A lone cysteine, set in a helix near several aromatic side chains, is the most distinctive residue of the site considered here. The target is a DUF3800 domain-containing protein from Lactobacillaceae, and the binder is a 67-residue minibinder that faces it with helices 1 and 3. Every structure and binding effect described here is a computed prediction, not a measurement.

Target sequence: MSKKFVYIDESGNFGSDGRYFTIAAIEVSESNHQKLIRNMRRITGQVKRNFPSIATSLGEVKAANSDIVIREYVIRKIVNSYFVVRYITVDLTKIDSKLLENQNILYNYLVSYIVKPVIKHLGDGDRLEFYIDERNQAVKNGFNIDEYIKHLAWFEMKKYTLGIEVKSVKSHKFEGIQVADFIAHAIQCKFEYNYEPFLDKIRPRIGTRQHFPYKEFGK

Starting binder sequence: MRELTEFMDKHLKEYTKDISNIDKLIEKAKKEYKEKFGLEDKEKLEKFTIFLTRFRALYNIDKKEQQ

Predicted structure:
């Protein structure tokens, strides 16, 4: 019996202001889980000690509030931890307007691209814990992502006894979500701003890279 | 501003590959900034100055962690 942890965060949204939207999952084994948590806590602790104004009122160091120096430091240090990045980035300008009106369906479909590879490597009796930032669109908009993931795993992928928990959490309390925050932001920066250096540092950890729609993406 | 961001990233990448003399790296960045952007744009100069301050702070963190 094995157990895995998956932390999911987004960068961008389905709104009209940006072209791209990224969903990133950080997959970590049970044996590496506490090391990841300790490492991220140490990294953000250094950031707060040296740049105290960066943290939010709740004490969180977020990628969106960090300049390129701080983001480089965090990314460079966290990629020494053992985890797998699985992501999908969507070119919203290439999505049919009727599909964009069905955000629930679109979002869950996109999630399947990054969740299926995790479930595929697990067997019956294994356990899988998902952590999702409570501020993500999937939670705020009620997309039933927990029901979707369970249906996908149990009934579509035939993993009938896979133990699945899906938890909506506050990011300032969960270092794994904070890692996902920086990773999703780094990927989004490549596509939204043509700024690839943070994604370059992450590449050795990427297990899933998807661009949607496949043929039209970026054109 | 995008051009300034790319400039600052270039110097940060050079630092992560060569952790030698931080003063030399900062002087190189100052010289290249002046050549590329001049000193008249107050907003860019302020952002560059903050970058240099944080760049040296990052060096001190890295130096401490190597001990």
């Amino acid at each position: 019996m094995s157990k895995k942890f998956v932390y999911i965060d987004e960068s961008g949204n389905f709104g009209s202001d940006g072209r791209y939207f990224t969903i990133a999952a950080i997959e970590v084994s049970e044996s590496n889980h506490q090391k990841l948590i300790r490492n991220m806590r140490r990294i953000t602790g250094q950031v707060k000690r040296n740049f105290p104004s960066i943290a939010t009122s709740l004490g969180e160091v977020k990628a969106a509030n960090s300049d390129i120096v701080i983001r480089e430091y965090v990314i460079r240090k966290i990629v020494n931890s053992y985890f797998v990045v699985r992501y999908i980035t969507v070119d919203l300008t290439k999505i049919d307007s009727k599909l964009l009106e069905n955000q629930n369906i679109l979002y869950n479909y996109l999630v399947s691209y990054i969740v299926k590879p995790v479930i595929k490597h697990l067997g019956d009796g294994d356990r899988l814990e998902f952590y999702i930032d409570e501020r993500n669109q999937a939670v705020k908009n009620g997309f039933n992502i927990d029901e979707y993931i369970k249906h996908l795993a149990w009934f579509e992928m035939k993993k009938y006894t896979l133990g699945i928990e899906v938890k909506s959490v506050k990011s300032h309390k969960f270092e794994g979500i904070q890692v996902a925050d920086f990773i999703a932001h780094a990927i989004q920066c490549k596509f939204e701003y043509n700024y690839e250096p943070f994604l370059d540092k992450i590449r050795p950890r990427i297990g899933t890279r998807q661009h949607f729609p496949y043929k039209e993406f970026g054109k | 501003m995008r051009e300034l961001t790319e400039f600052m990233d270039k110097h940060l990448k050079e630092y992560t590959k060569d952790i030698s003399n931080i003063d030399k790296l900062i002087e190189k960045a100052k010289k290249e900034y002046k050549e590329k952007f001049g000193l008249e744009d107050k907003e860019k100069l302020e952002k560059f100055t903050i970058f240099l301050t944080r760049f040296r702070a990052l060096y001190n963190i890295d130096k401490k962690e190597q001990q």

Each substitution is made in the current lead, the best binder so far. Both chains have a Phe51, so the two need to be kept apart.

## Variant 1: p.Arg54Asn

Predicted binding is improved by p.Arg54Asn, in helix 3. The arginine lies against target Phe51, Asp67 and Val69 and forms a salt bridge with Asp67. Asparagine keeps these neighbors, adds target Ile70, and trades the salt bridge for hydrogen bonds to Ser53 and Asp67.

Elsewhere, binder Phe51, Thr53 and Ile61 gain contact with target Ile68, Pro52 and Phe51, respectively, while binder Asp62 loses its salt bridge to Lys77. The shorter side chain probably lets the helix settle more snugly. This variant becomes the current lead.

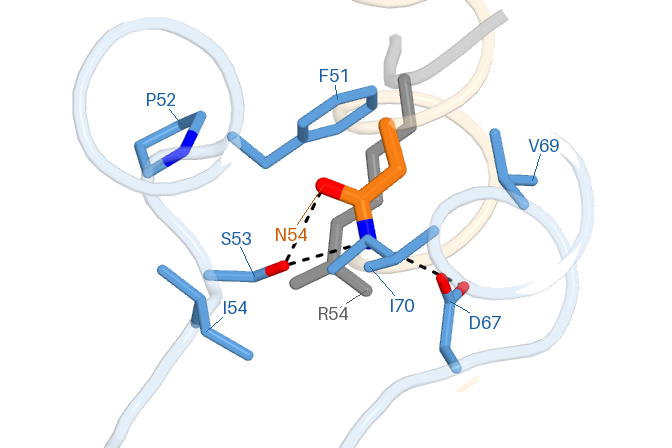
p.Arg54Asn, with the old side chain in gray, the new one in orange, and target residues including Phe51, Ser53, Asp67 and Ile70 in blue. Each close-up shows one of several predicted models, with close polar atoms joined by dashes; the text goes by what most predictions agree on, which may be fewer bonds.

## Variant 2: p.Glu65Gln

Near the end of helix 3, p.Glu65Gln leaves predicted binding unchanged. A salt bridge to target Lys77 becomes a hydrogen bond, and binder Leu58 picks up target Arg76. A neutral polar partner seems to serve the lysine about as well as a charged one. The current lead keeps Glu65.

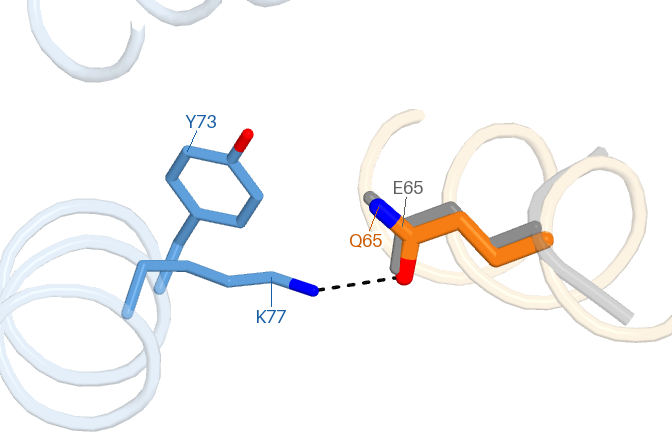
p.Glu65Gln beside target Tyr73 and Lys77.

## Variant 3: p.Asp9Phe

Computed binding goes up sharply with p.Asp9Phe, in helix 1. Aspartate touches only target Tyr195, to which it hydrogen-bonds. Phenylalanine gives up that bond but reaches target Ile68, Cys189, Tyr193 and Phe198 as well as Tyr195. Binder Arg2 and Thr5 also come to rest on target Tyr193, and Arg2 gains a hydrogen bond to the backbone of Glu192.

The likely explanation is that this largely aromatic pocket rewards the burial of a nonpolar group, whereas a carboxylate is costly to remove from water. Phe9 is carried forward.

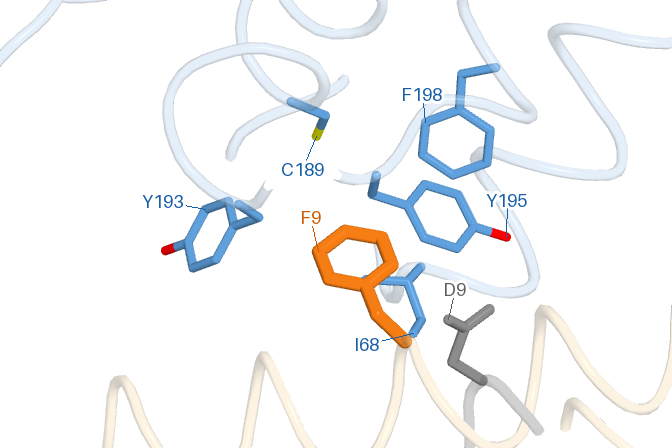
p.Asp9Phe among target Ile68, Cys189, Tyr193, Tyr195 and Phe198.

## Variant 4: p.Arg2His

The predicted effect of p.Arg2His, at the start of helix 1, is neutral. Histidine stays against target Tyr193 but loses the arginine's salt bridge and backbone hydrogen bond to Glu192, and binder Glu6 loses touch with Tyr193. These interactions may be worth little because water competes for them. Arg2 stays.

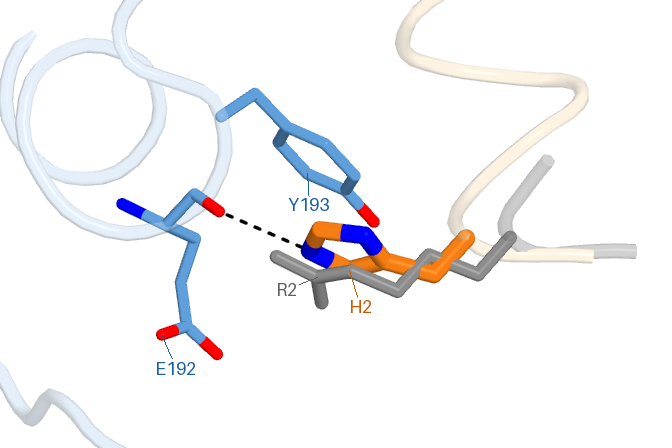
p.Arg2His with target Glu192 and Tyr193.

## Variant 5: p.Ile61Leu

Computed binding holds steady with p.Ile61Leu, in helix 3. Both isomers lie against target Asn50, Phe51 and Tyr73, which suggests that this surface is indifferent to where the side chain branches. The current lead retains Ile61.

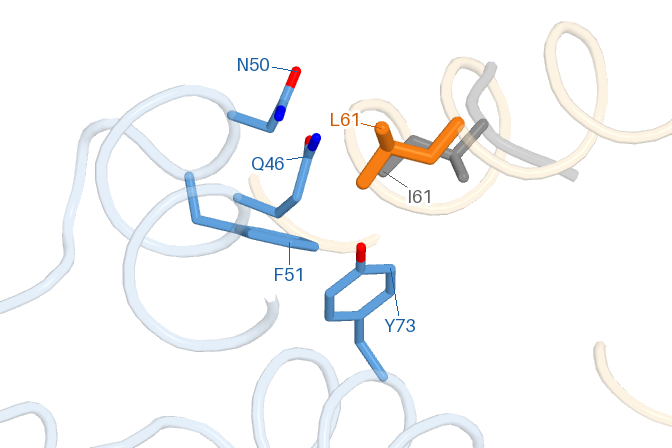
p.Ile61Leu near target Asn50, Phe51 and Tyr73.

## Variant 6: p.Phe55Leu

The helix 3 substitution p.Phe55Leu is computed to be favorable. Phenylalanine only grazes target Val69, whereas leucine sits properly against it. Both are hydrophobic, so shape probably makes the difference, with a branched aliphatic group fitting the valine better than a large, flat ring. Leu55 joins the current lead.

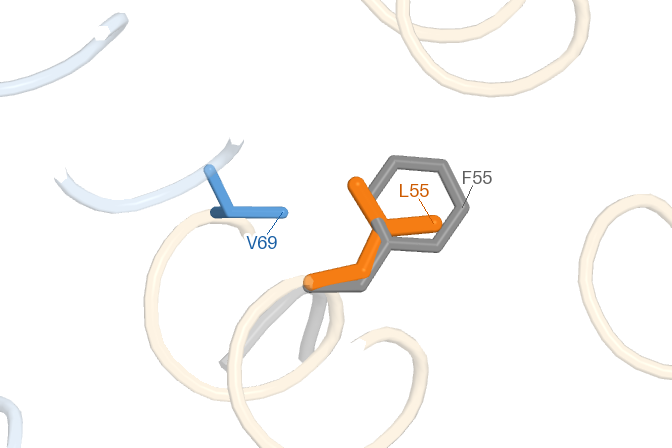
p.Phe55Leu next to target Val69.

## Variant 7: p.Phe51Asp

With p.Phe51Asp in helix 3, the design is a much poorer predicted binder. The binder's ring covers target Ile68 and Val69. Aspartate loses that packing and brings a negative charge close to target Asp67, so lost burial and repulsion probably both contribute. New contacts from binder Met8 to target Ile68 and from binder Asn54 to target Asp67 do not compensate, and the phenylalanine is kept.

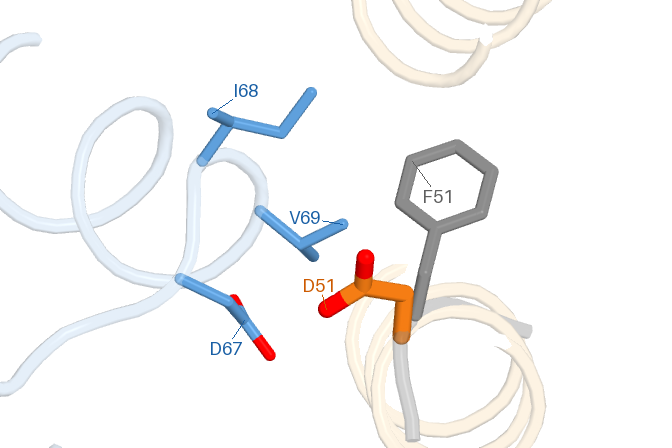
Binder p.Phe51Asp facing target Asp67, Ile68 and Val69.

## Variant 8: p.Ile61Leu

Repeated now that Leu55 is in place, p.Ile61Leu again leaves predicted binding unchanged. Target Asn50, Phe51 and Tyr73 remain the partners of either side chain, consistent with the two being interchangeable here. Ile61 remains.

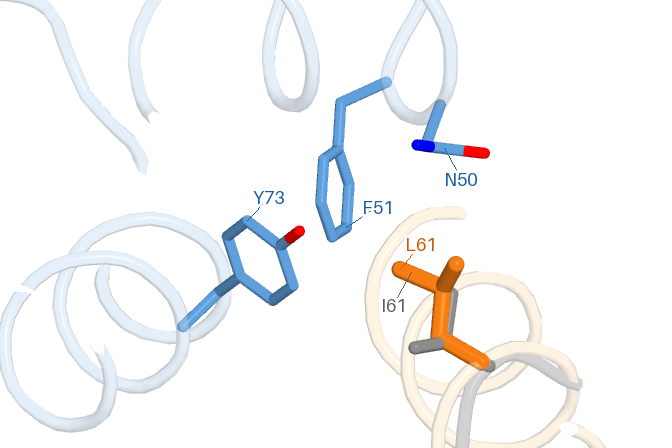
p.Ile61Leu against target Asn50, Phe51 and Tyr73.

## Variant 9: p.Glu6Lys

The charge reversal p.Glu6Lys, in helix 1, is computed to be neutral. Glutamate just brushes target Tyr193, while lysine makes fuller contact with it. Neither forms a salt bridge with the target, which may be why the sign of the charge matters little. Lysine is not adopted.

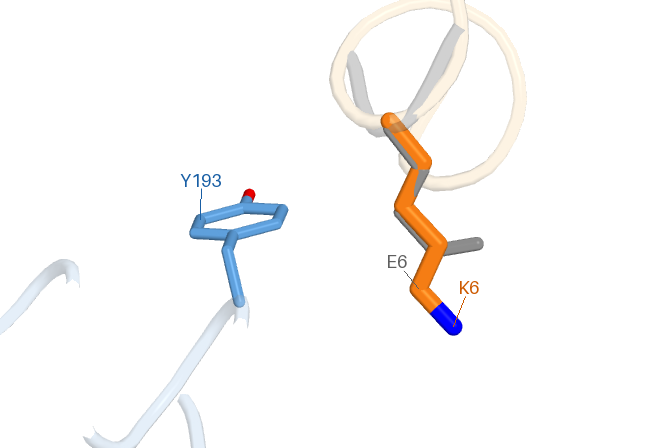
p.Glu6Lys beside target Tyr193.

## Variant 10: p.Asn54Asp

In helix 3, p.Asn54Asp makes no appreciable difference to predicted binding. In the current lead, asparagine touches target Phe51, Val69 and Ile70, and its earlier hydrogen bonds are absent from the model. Aspartate keeps that packing and hydrogen-bonds to the side chain and backbone of target Ser53, while binder Thr53 meets target Pro52. However, the new carboxylate also lies against the like-charged target Asp67, so gains and costs may cancel. Asn54 stays.

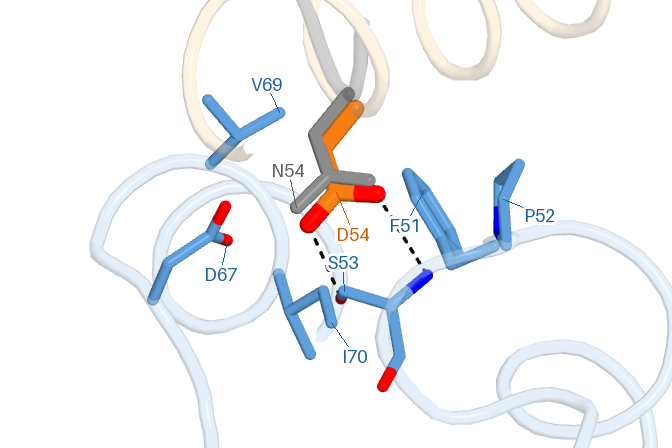
p.Asn54Asp with target Phe51, Ser53, Asp67, Val69 and Ile70.

## Variant 11: p.Phe9Met

The p.Phe9Met variant is about as good a predicted binder as the current lead. From helix 1, methionine still reaches target Ile68, Tyr193 and Tyr195, though not Cys189 or Phe198. Binder Leu12 trades target Phe198 for Val69, binder Asn54 regains its hydrogen bond to Asp67, and binder Arg2 loses its salt bridge to Glu192. The pocket appears to need a sizable hydrophobic group, though not necessarily a ring. Phe9 is retained.

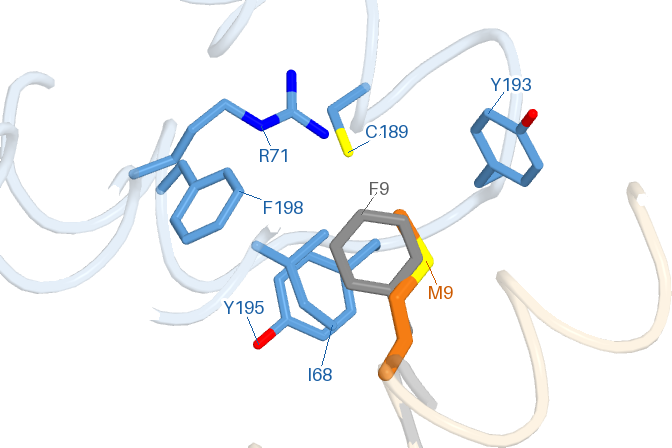
p.Phe9Met among target Ile68, Cys189, Tyr193, Tyr195 and Phe198.

## Variant 12: p.Asn54Phe

Predicted binding is reduced by p.Asn54Phe. Both side chains touch target Phe51, Val69 and Ile70, so the contacts do not explain the result. Since asparagine and aspartate fare better than arginine or phenylalanine, a reasonable inference is that this helix 3 position suits a small polar residue. The current lead keeps Asn54.

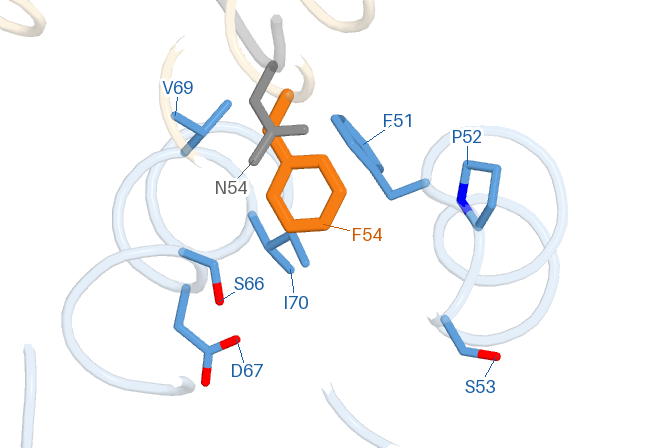
p.Asn54Phe near target Phe51, Asp67, Val69 and Ile70.

## Variant 13: p.Leu55Ile

Computed binding stays level with p.Leu55Ile, in helix 3. Isoleucine rests on target Val69 as leucine does, supporting the idea that a medium-sized aliphatic side chain fits here. Leu55 remains.

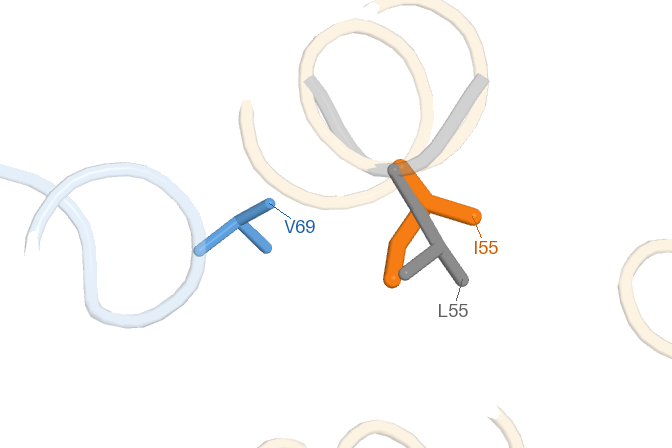
p.Leu55Ile next to target Val69.

## Variant 14: p.Arg2His

Made this time alongside Leu55, p.Arg2His again has a neutral predicted effect. Histidine keeps both the contact with target Tyr193 and the hydrogen bond to the Glu192 backbone, losing only the salt bridge. That charge pair once more looks dispensable, and the current lead is unaltered.

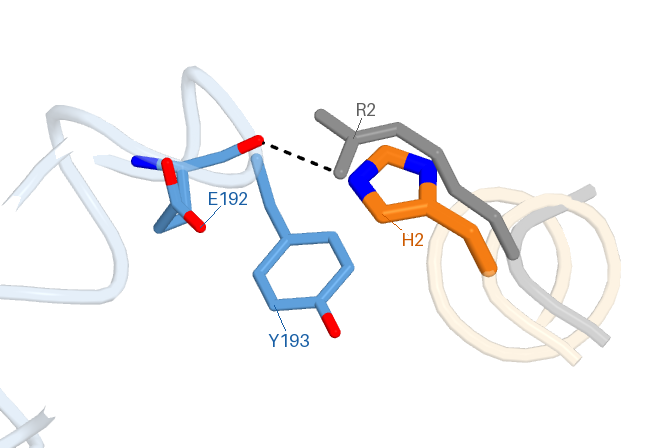
p.Arg2His beside target Glu192 and Tyr193.

## Variant 15: p.Phe51Glu

Computed binding goes down steeply with the helix 3 substitution p.Phe51Glu. The ring's contacts with target Ile68 and Val69 disappear, and glutamate lies against the negatively charged target Asp67. A hydrogen bond from binder Asn54 to Asp67 does not make up the loss, so the binder keeps Phe51.

Both acids tried here remove packing and add charge at once, so the two costs cannot be separated. The tolerance of an acid near target Asp67 at binder position 54 hints that repulsion is only part of the story.

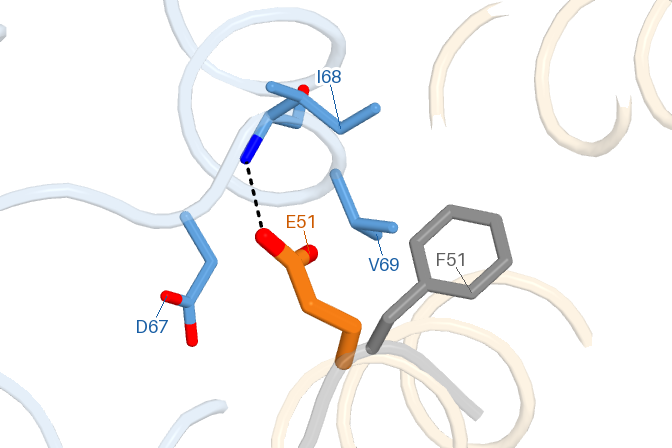
Binder p.Phe51Glu facing target Asp67, Ile68 and Val69.

## Variant 16: p.Leu12Ala

The predicted effect of p.Leu12Ala, in helix 1, is negative. Leucine spans target Ile68, Glu72, Tyr195 and Phe198, whereas alanine reaches only Tyr195. Binder Phe51 also loses contact with target Ile68. Binder Lys13 gains a salt bridge to target Glu196 and binder Asn54 a hydrogen bond to Asp67, but these apparently cannot replace the missing nonpolar bulk. Leu12 is kept.

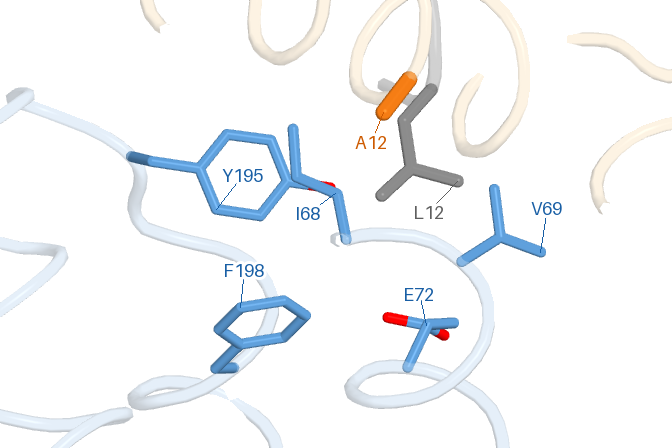
p.Leu12Ala with target Ile68, Glu72, Tyr195 and Phe198.

## What the target wants from a binder

The best design overall is variant 6, which carries p.Asp9Phe + p.Arg54Asn + p.Phe55Leu. It is a far better predicted binder than the starting design, and its interface is modelled with confidence.

Final binder sequence: MRELTEFMFKHLKEYTKDISNIDKLIEKAKKEYKEKFGLEDKEKLEKFTIFLTNLRALYNIDKKEQQ

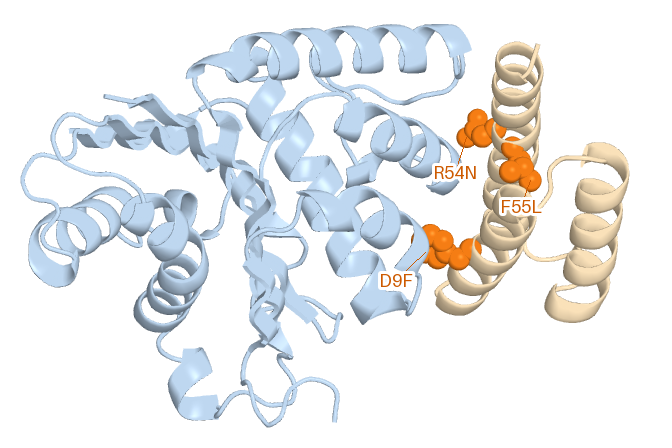
The whole final complex, with the target in pale blue, the binder in pale orange, and the substituted side chains Phe9, Asn54 and Leu55 as orange spheres.

The predictions favor hydrophobic coverage of target Ile68 and Val69 and of the neighboring pocket lined by Cys189, Tyr193, Tyr195 and Phe198. On binder helix 1, this means phenylalanine or methionine at position 9 and the bulk of leucine at position 12. On helix 3, it means phenylalanine at position 51 and leucine or isoleucine at position 55, with a small polar residue, asparagine or aspartate, at position 54.

Binder position 61 accepts isoleucine or leucine, and positions 2, 6 and 65 tolerate the polar or charged alternatives tried. Binder Leu58 and Asp62 also contact the target, but no variant tests their importance.

The predictions disfavor aspartate at binder position 9, either acid at 51, alanine at 12, bulky arginine or phenylalanine at 54, and phenylalanine at 55. Across these variants, well-fitted nonpolar contact appears to matter more to computed binding than any single salt bridge.